The target was YuzD, a putative disulfide oxidoreductase from Bacillus subtilis. Its binding site lay mostly in loops and combined charged side chains with hydrophobic ones.

Target sequence: MMKPVMLSVYGAENVCASCVNMPTAKDTYEWLEAALKRKYPNQPFEMQYIDIHEPPDNEHAKELAEKIRNDEYFYPLVLVEDKIVGEGNPKLKDVYEEMEKHGYTENR

Starting binder sequence: GPDLAKMSLHDLRQYVADQVQFILMQIYQALVARGYDPDKVEDEVFRVLNILKDQIREFFKKLQ

Backbone model:
Amino acid sequence: MMKPVMLSVYGAENVCASCVNMPTAKDTYEWLEAALKRKYPNQPFEMQYIDIHEPPDNEHAKELAEKIRNDEYFYPLVLVEDKIVGEGNPKLKDVYEEMEKHGYTENR
Amino acid sequence: GPDLAKMSLHDLRQYVADQVQFILMQIYQALVARGYDPDKVEDEVFRVLNILKDQIREFFKKLQ
């Protein structure tokens, strides 16, 4: 049994709350979850959403959230394990490539 | 629209990046609807987007 990969979406509320057609970071999370479930329907994975203003109590997440708040990265920031695969909405091919390095295959 | 003059530089920087990505994804959708190859259009859109994000990052960095 392979260990499920963790995907993380770091985000905050959009700066333009009245831009109703603009995707939010949580929209990115949901869109990515749906795409991965279609791509790997029989291979479980885990996802977490991390608010950059309230990161979980671990060093990596706190450090990365601080970098985003300090303008080093744009959000949403998307990771597969510890590897950044997207700054903003990711290109799905880049996400799939990283997942497949962890043993995921579409034909399962 | 939002009052850009009242945003912090941090928020203005993120707003610009959000708007650029939104516009490029609309262009993606329009080109695919016209029959262009979705994979090729996506590749070029993200190539341009990454360049623009780098330029936005440098522009705001020089103001600080």

The starting design was a 64-residue minibinder with two helices at the interface. The first faced target V15, C16, M22 and the stretch from R69 to Y75, while the second faced the stretch from E87 to K93. Both touched target F74. All structures and changes in binding described here were predicted computationally, and none was measured in the laboratory. Each trial started from the best design so far.

## Trial 1: R13L/R57G

For the R13L/R57G variant, predicted affinity fell sharply relative to the starting design, and the mutations were discarded. Binder R13 had formed a salt bridge with target D71, and binder R57 another with target E87. Both arginines had also rested against target F74 and hydrogen-bonded to nearby backbone. The variant could not be placed reliably, so its contacts were unknown. Removing charged anchors from both helices plausibly caused the loss, although glycine may also have weakened the second helix.

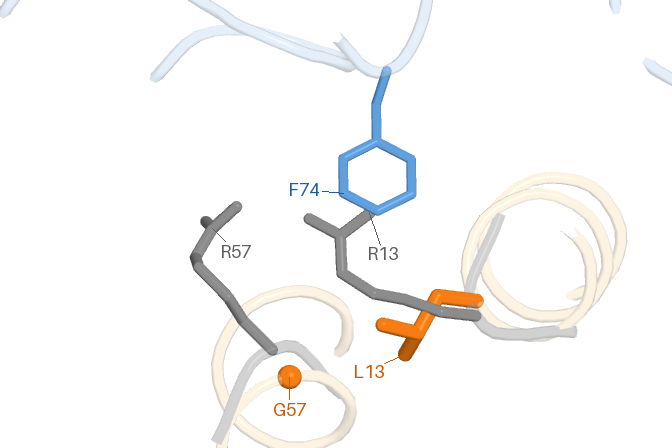
R13L/R57G near target F74, with the old binder laid onto the new pose, old side chains in gray, new ones in orange and the target residue in blue. Only one of the repeated predictions is pictured each time, with dashes for its possible hydrogen bonds; some don't hold up in repeat predictions, and the text doesn't count them.

## Trial 2: Q14W/Y15V

Q14W/Y15V was predicted to be strongly destabilizing for binding and was not kept. In the binder's first helix, tryptophan preserved the hydrogen bond from position 14 to the backbone of target Y75, but exchanged contact with target F74 for N14, V15 and M22. The smaller valine reached target M22 instead of V15 and C16, where the tyrosine had lain. This redistribution of bulk may have fitted the loops poorly.

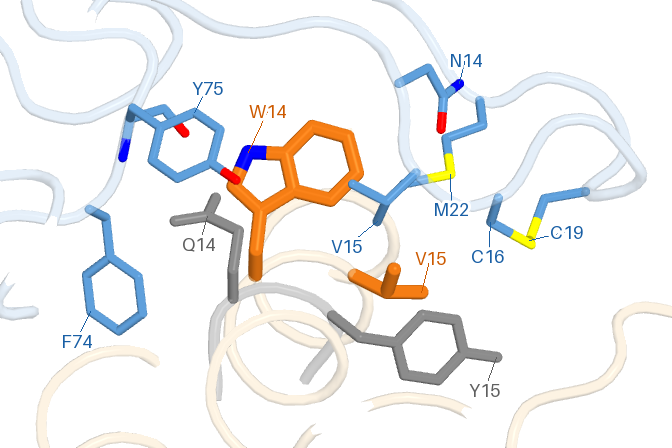
Q14W/Y15V with target N14, V15, C16, C19, M22, F74 and Y75.

## Trial 3: D18N/L49F

According to the model, binding improved after D18N/L49F, and this variant became the best design so far. Binder D18, in the first helix, had only grazed target V15, M22 and Y75, whereas asparagine settled against M22. A neutral amide is probably easier to accommodate than a carboxylate beside such hydrophobic residues. In the second helix, L49 had made no lasting contact, while phenylalanine brushed target E87 and G88, and nearby binder K53 gained a salt bridge with E87. Either mutation could have supplied the benefit.

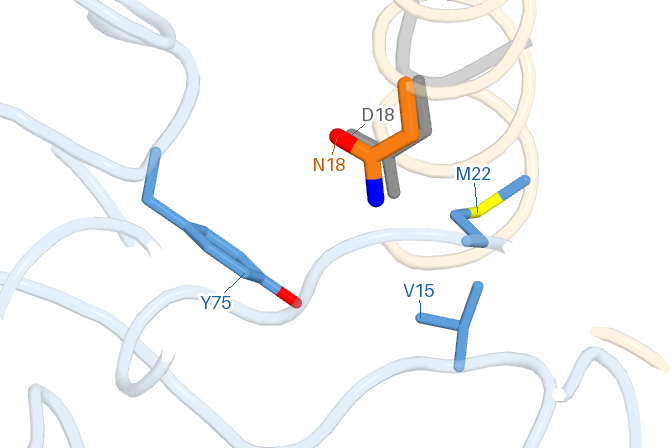
D18N with target V15, M22 and Y75.

## Trial 4: H10N/F46R/K53Y

For H10N/F46R/K53Y, predicted affinity dropped far below that of the best design so far, which was retained. Binder H10 had hydrogen-bonded to target D71, F46 had lain against target P90 and K91, and K53 had paired with target E87. No dependable arrangement emerged for the variant. Chemically, tyrosine could not preserve the salt bridge, and arginine at position 46 may have been repelled by target K91.

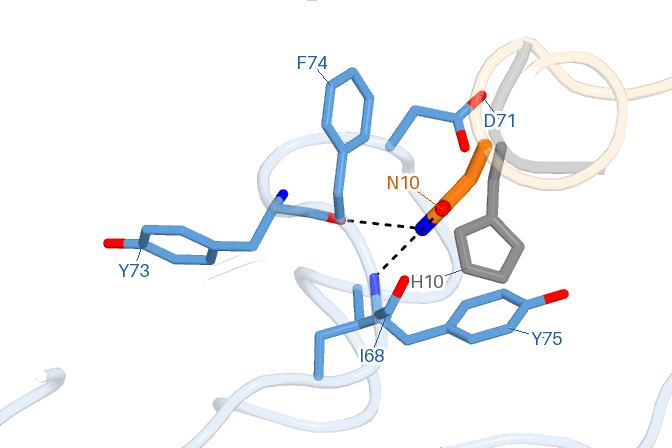
H10N near target I68, D71, Y73, F74 and Y75, with the old binder laid onto the new pose.

## Trial 5: Q19R/F46Y

Q19R/F46Y was computed to be about neutral for binding and was not carried forward. Arginine at binder position 19 touched target M22, as glutamine had. Tyrosine at position 46 retained the ring's contacts with target P90 and K91, and its hydroxyl allowed hydrogen bonds to the backbone of N89 and P90. The contacts did not explain why these additions brought no net gain.

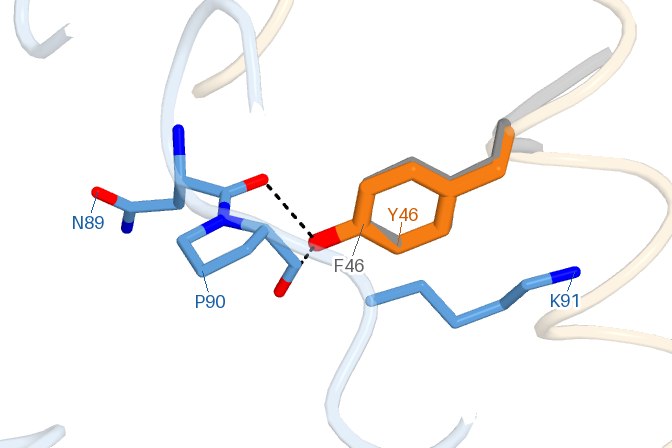
F46Y with target N89, P90 and K91.

## Trial 6: N18I/Q19L

Modelled binding moved neither clearly up nor down after N18I/Q19L, leaving the best design so far unchanged. Both hydrophobic replacements in the first helix met target M22, just as the amides had. This patch appeared to accept polar and nonpolar neighbours alike, with no evident reward for extra hydrophobicity.

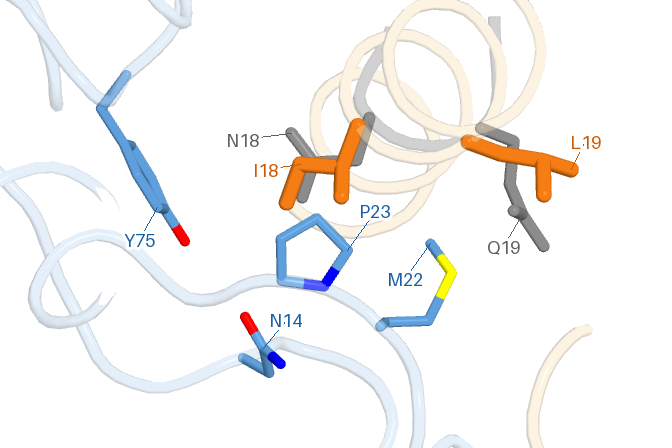
N18I/Q19L with target N14, M22, P23 and Y75.

## Trial 7: H10K/F46Y/K53R

For H10K/F46Y/K53R, predicted affinity rose, and all three mutations joined D18N/L49F. Lysine at binder position 10 replaced histidine's hydrogen bond to target D71 with a salt bridge and also bonded to the backbone of target R69. Binder Y46 again hydrogen-bonded to the backbone of target N89 and P90, while R53 preserved lysine's interactions with target F74 and E87. Better charge pairing and the added backbone bonds may both have helped, but their contributions were not separated.

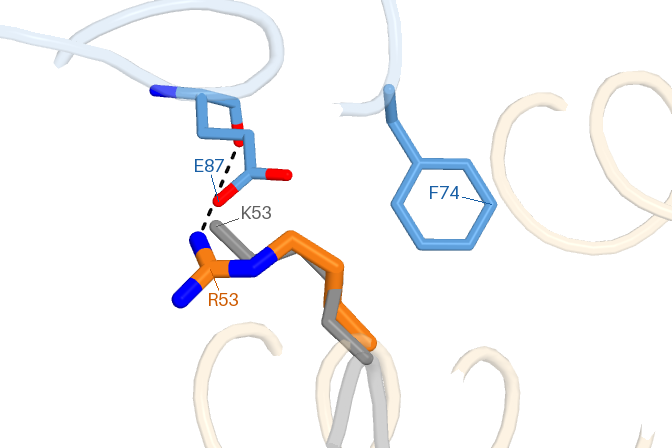
K53R with target F74 and E87.

## Trial 8: K10H/R13A/F49Q

K10H/R13A/F49Q was predicted to destabilize binding and was rejected. Binder positions 10 and 13 both lost their salt bridges with target D71. Histidine still hydrogen-bonded to that aspartate, but alanine touched only target F74. At binder position 49, glutamine gave up the ring's contact with target G88 and merely skimmed E87. A looser hold on D71 was a plausible cause, though not an isolated one.

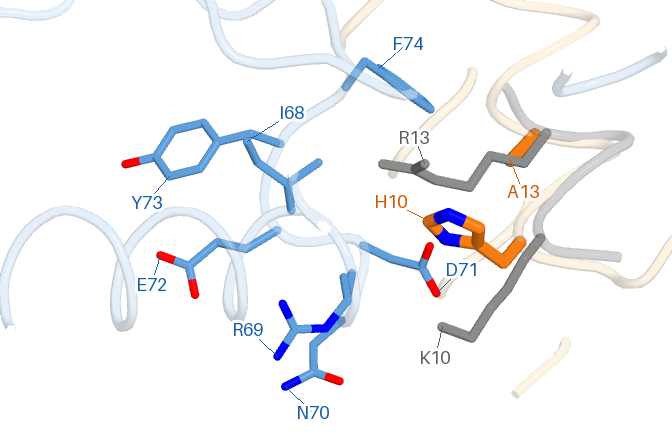
K10H/R13A with the target segment from I68 to F74.

## Trial 9: K10H/Q14M

In the model, binding weakened after K10H/Q14M, so neither mutation was adopted. Histidine again offered target D71 a hydrogen bond in place of a salt bridge. Methionine stayed against target F74 and Y75 but, lacking the amide of binder Q14, lost the bond to the Y75 backbone. The result suggested that similar packing could not replace these polar interactions.

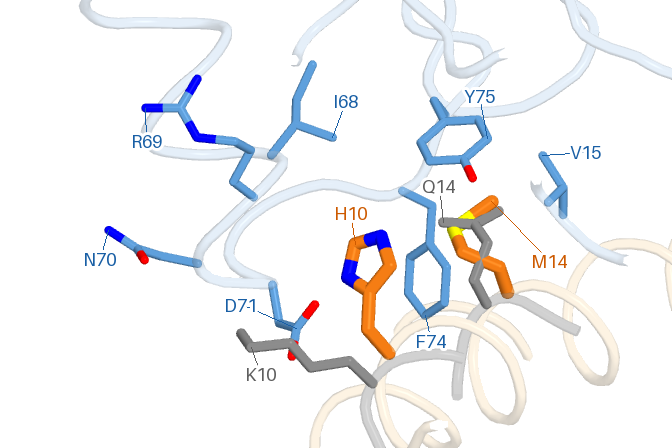
K10H/Q14M with target V15, I68, R69, N70, D71, F74 and Y75.

## Trial 10: K6G/A17F

For K6G/A17F, predicted affinity rose slightly, making it the best design so far. Binder position 6, in a loop, had no persistent target contact before or after. In the first helix, phenylalanine kept alanine's contact with target F74 and extended to G88. The ring may have filled space between them, although an indirect effect of the glycine could not be excluded. Meanwhile, binder Q14 lost contact with target F74, and binder R53 lost its bond to the E87 backbone, perhaps limiting the gain.

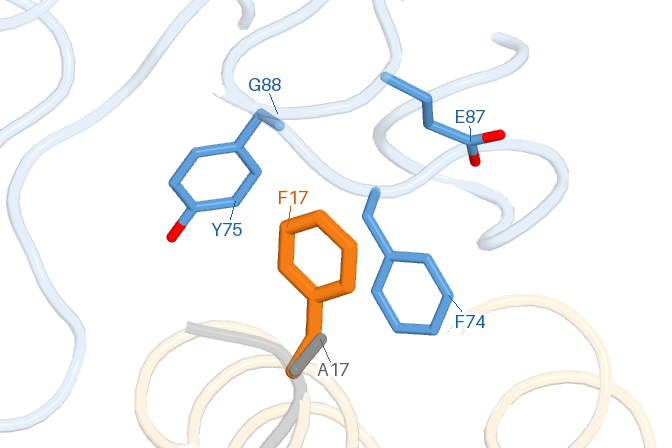
A17F with target F74, Y75, E87 and G88.

## Trial 11: R13S/F17A

The computed effect of R13S/F17A on binding was destabilizing, and the pair was dropped. Both smaller side chains still touched target F74, but serine lost all of arginine's interactions with target D71, and alanine no longer reached target G88. As in trial 8, a short residue at position 13 may have left D71 insufficiently engaged, here compounded by removal of the ring.

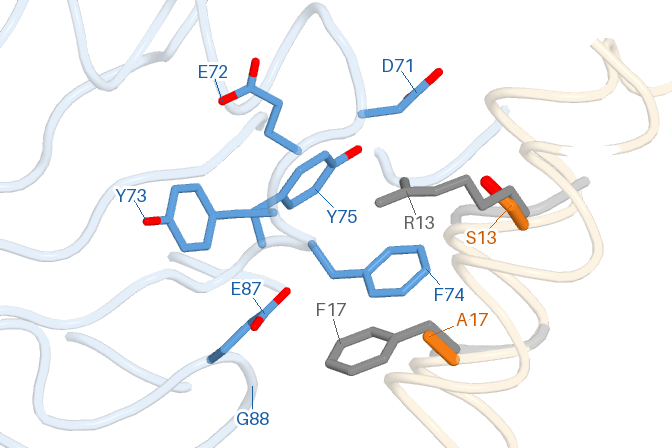
R13S/F17A with target D71 to Y75, E87 and G88.

## Trial 12: F17T/Y46Q

Modelled binding moved steeply downward after F17T/Y46Q, and the best design so far stood. Threonine retained contact with target F74 but not G88. Glutamine at binder position 46 touched only target K91, forfeiting tyrosine's packing and backbone hydrogen bonds at N89 and P90. The salt bridge between binder K10 and target D71 also disappeared. A flexible amide was probably a poor substitute for an aromatic ring against proline.

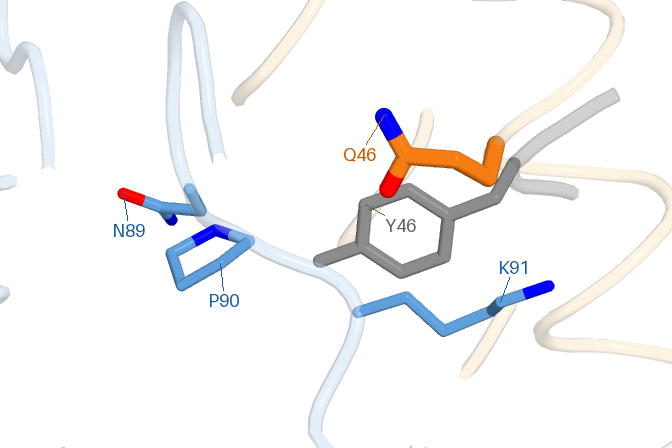
Y46Q with target N89, P90 and K91.

## Trial 13: R13L/F17T

For R13L/F17T, predicted affinity stayed roughly level, and the variant was not retained. Leucine lost arginine's polar bonds and its contact with target F74 but, unlike alanine or serine, still lay against target D71. Threonine again touched F74 alone, while binder N18 gained contact with F74 and a hydrogen bond to the backbone of target P23, possibly in compensation. Tolerance of this pair pointed toward R57G and Y46Q as the larger liabilities in trials 1 and 12, although neither was tested alone.

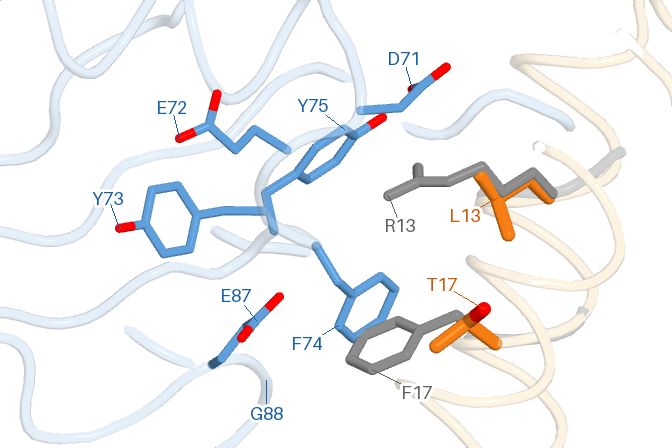
R13L/F17T with target D71 to Y75, E87 and G88.

## Trial 14: F17A/Y46F

F17A/Y46F was predicted to be destabilizing for binding and was set aside. Alanine again fell short of target G88. Phenylalanine at binder position 46 remained against target P90 and K91 but, without the hydroxyl, made no backbone hydrogen bonds. The decline was milder than in trial 12, consistent with roles for both ring and hydroxyl, though the accompanying mutations at position 17 prevented a clean comparison.

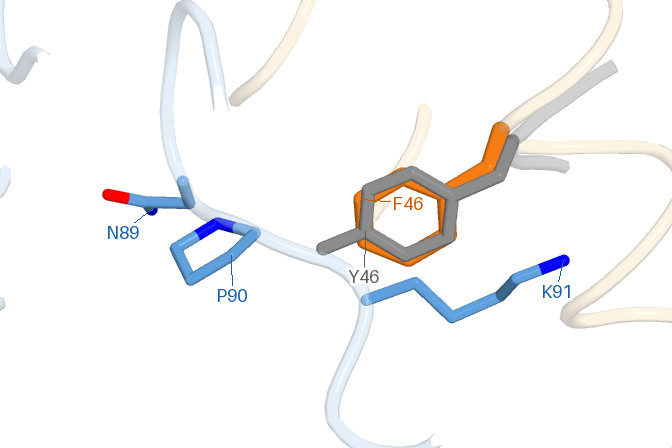
Y46F with target N89, P90 and K91.

## The resulting design and the preferences of YuzD

The best design overall came from trial 10. It carried K6G/H10K/A17F/D18N/F46Y/L49F/K53R and was predicted to bind far better than the starting design, with a confidently modelled interface.

Final binder sequence: GPDLAGMSLKDLRQYVFNQVQFILMQIYQALVARGYDPDKVEDEVYRVFNILRDQIREFFKKLQ

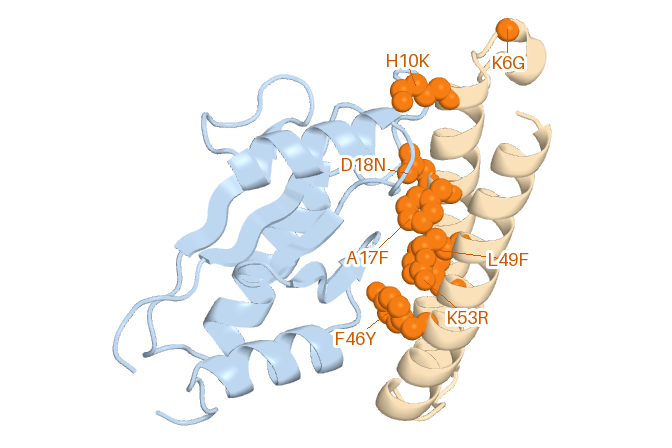
The whole final complex, with the target in pale blue, the binder in pale orange and side chains that differ from the start as orange spheres.

The predictions favored a binder that surrounded target F74 and met the acidic residues flanking it with positive charge: K10 and R13 toward target D71, and R53 and R57 toward target E87. They also favored an aromatic residue at binder position 46, preferably tyrosine, which could both cover target P90 and bond to the loop backbone. Glutamine at position 14, bonded to the backbone of target Y75, and an uncharged residue at position 18, beside target M22, completed this pattern. Phenylalanines at positions 17 and 49 accompanied gains, but their individual value remained uncertain. Binder Q21, F22 and D43 also engaged the target, the last pairing with K91 and K93, but were never varied.

The predictions disfavored combinations that shortened binder position 13 to alanine or serine, replaced Q14, removed the ring at position 46, or took the positive charge from position 53 or 57. Position 19 appeared permissive, and leucine at 13 was tolerated together with threonine at 17. Because every trial combined mutations, these preferences for individual positions remained inferences.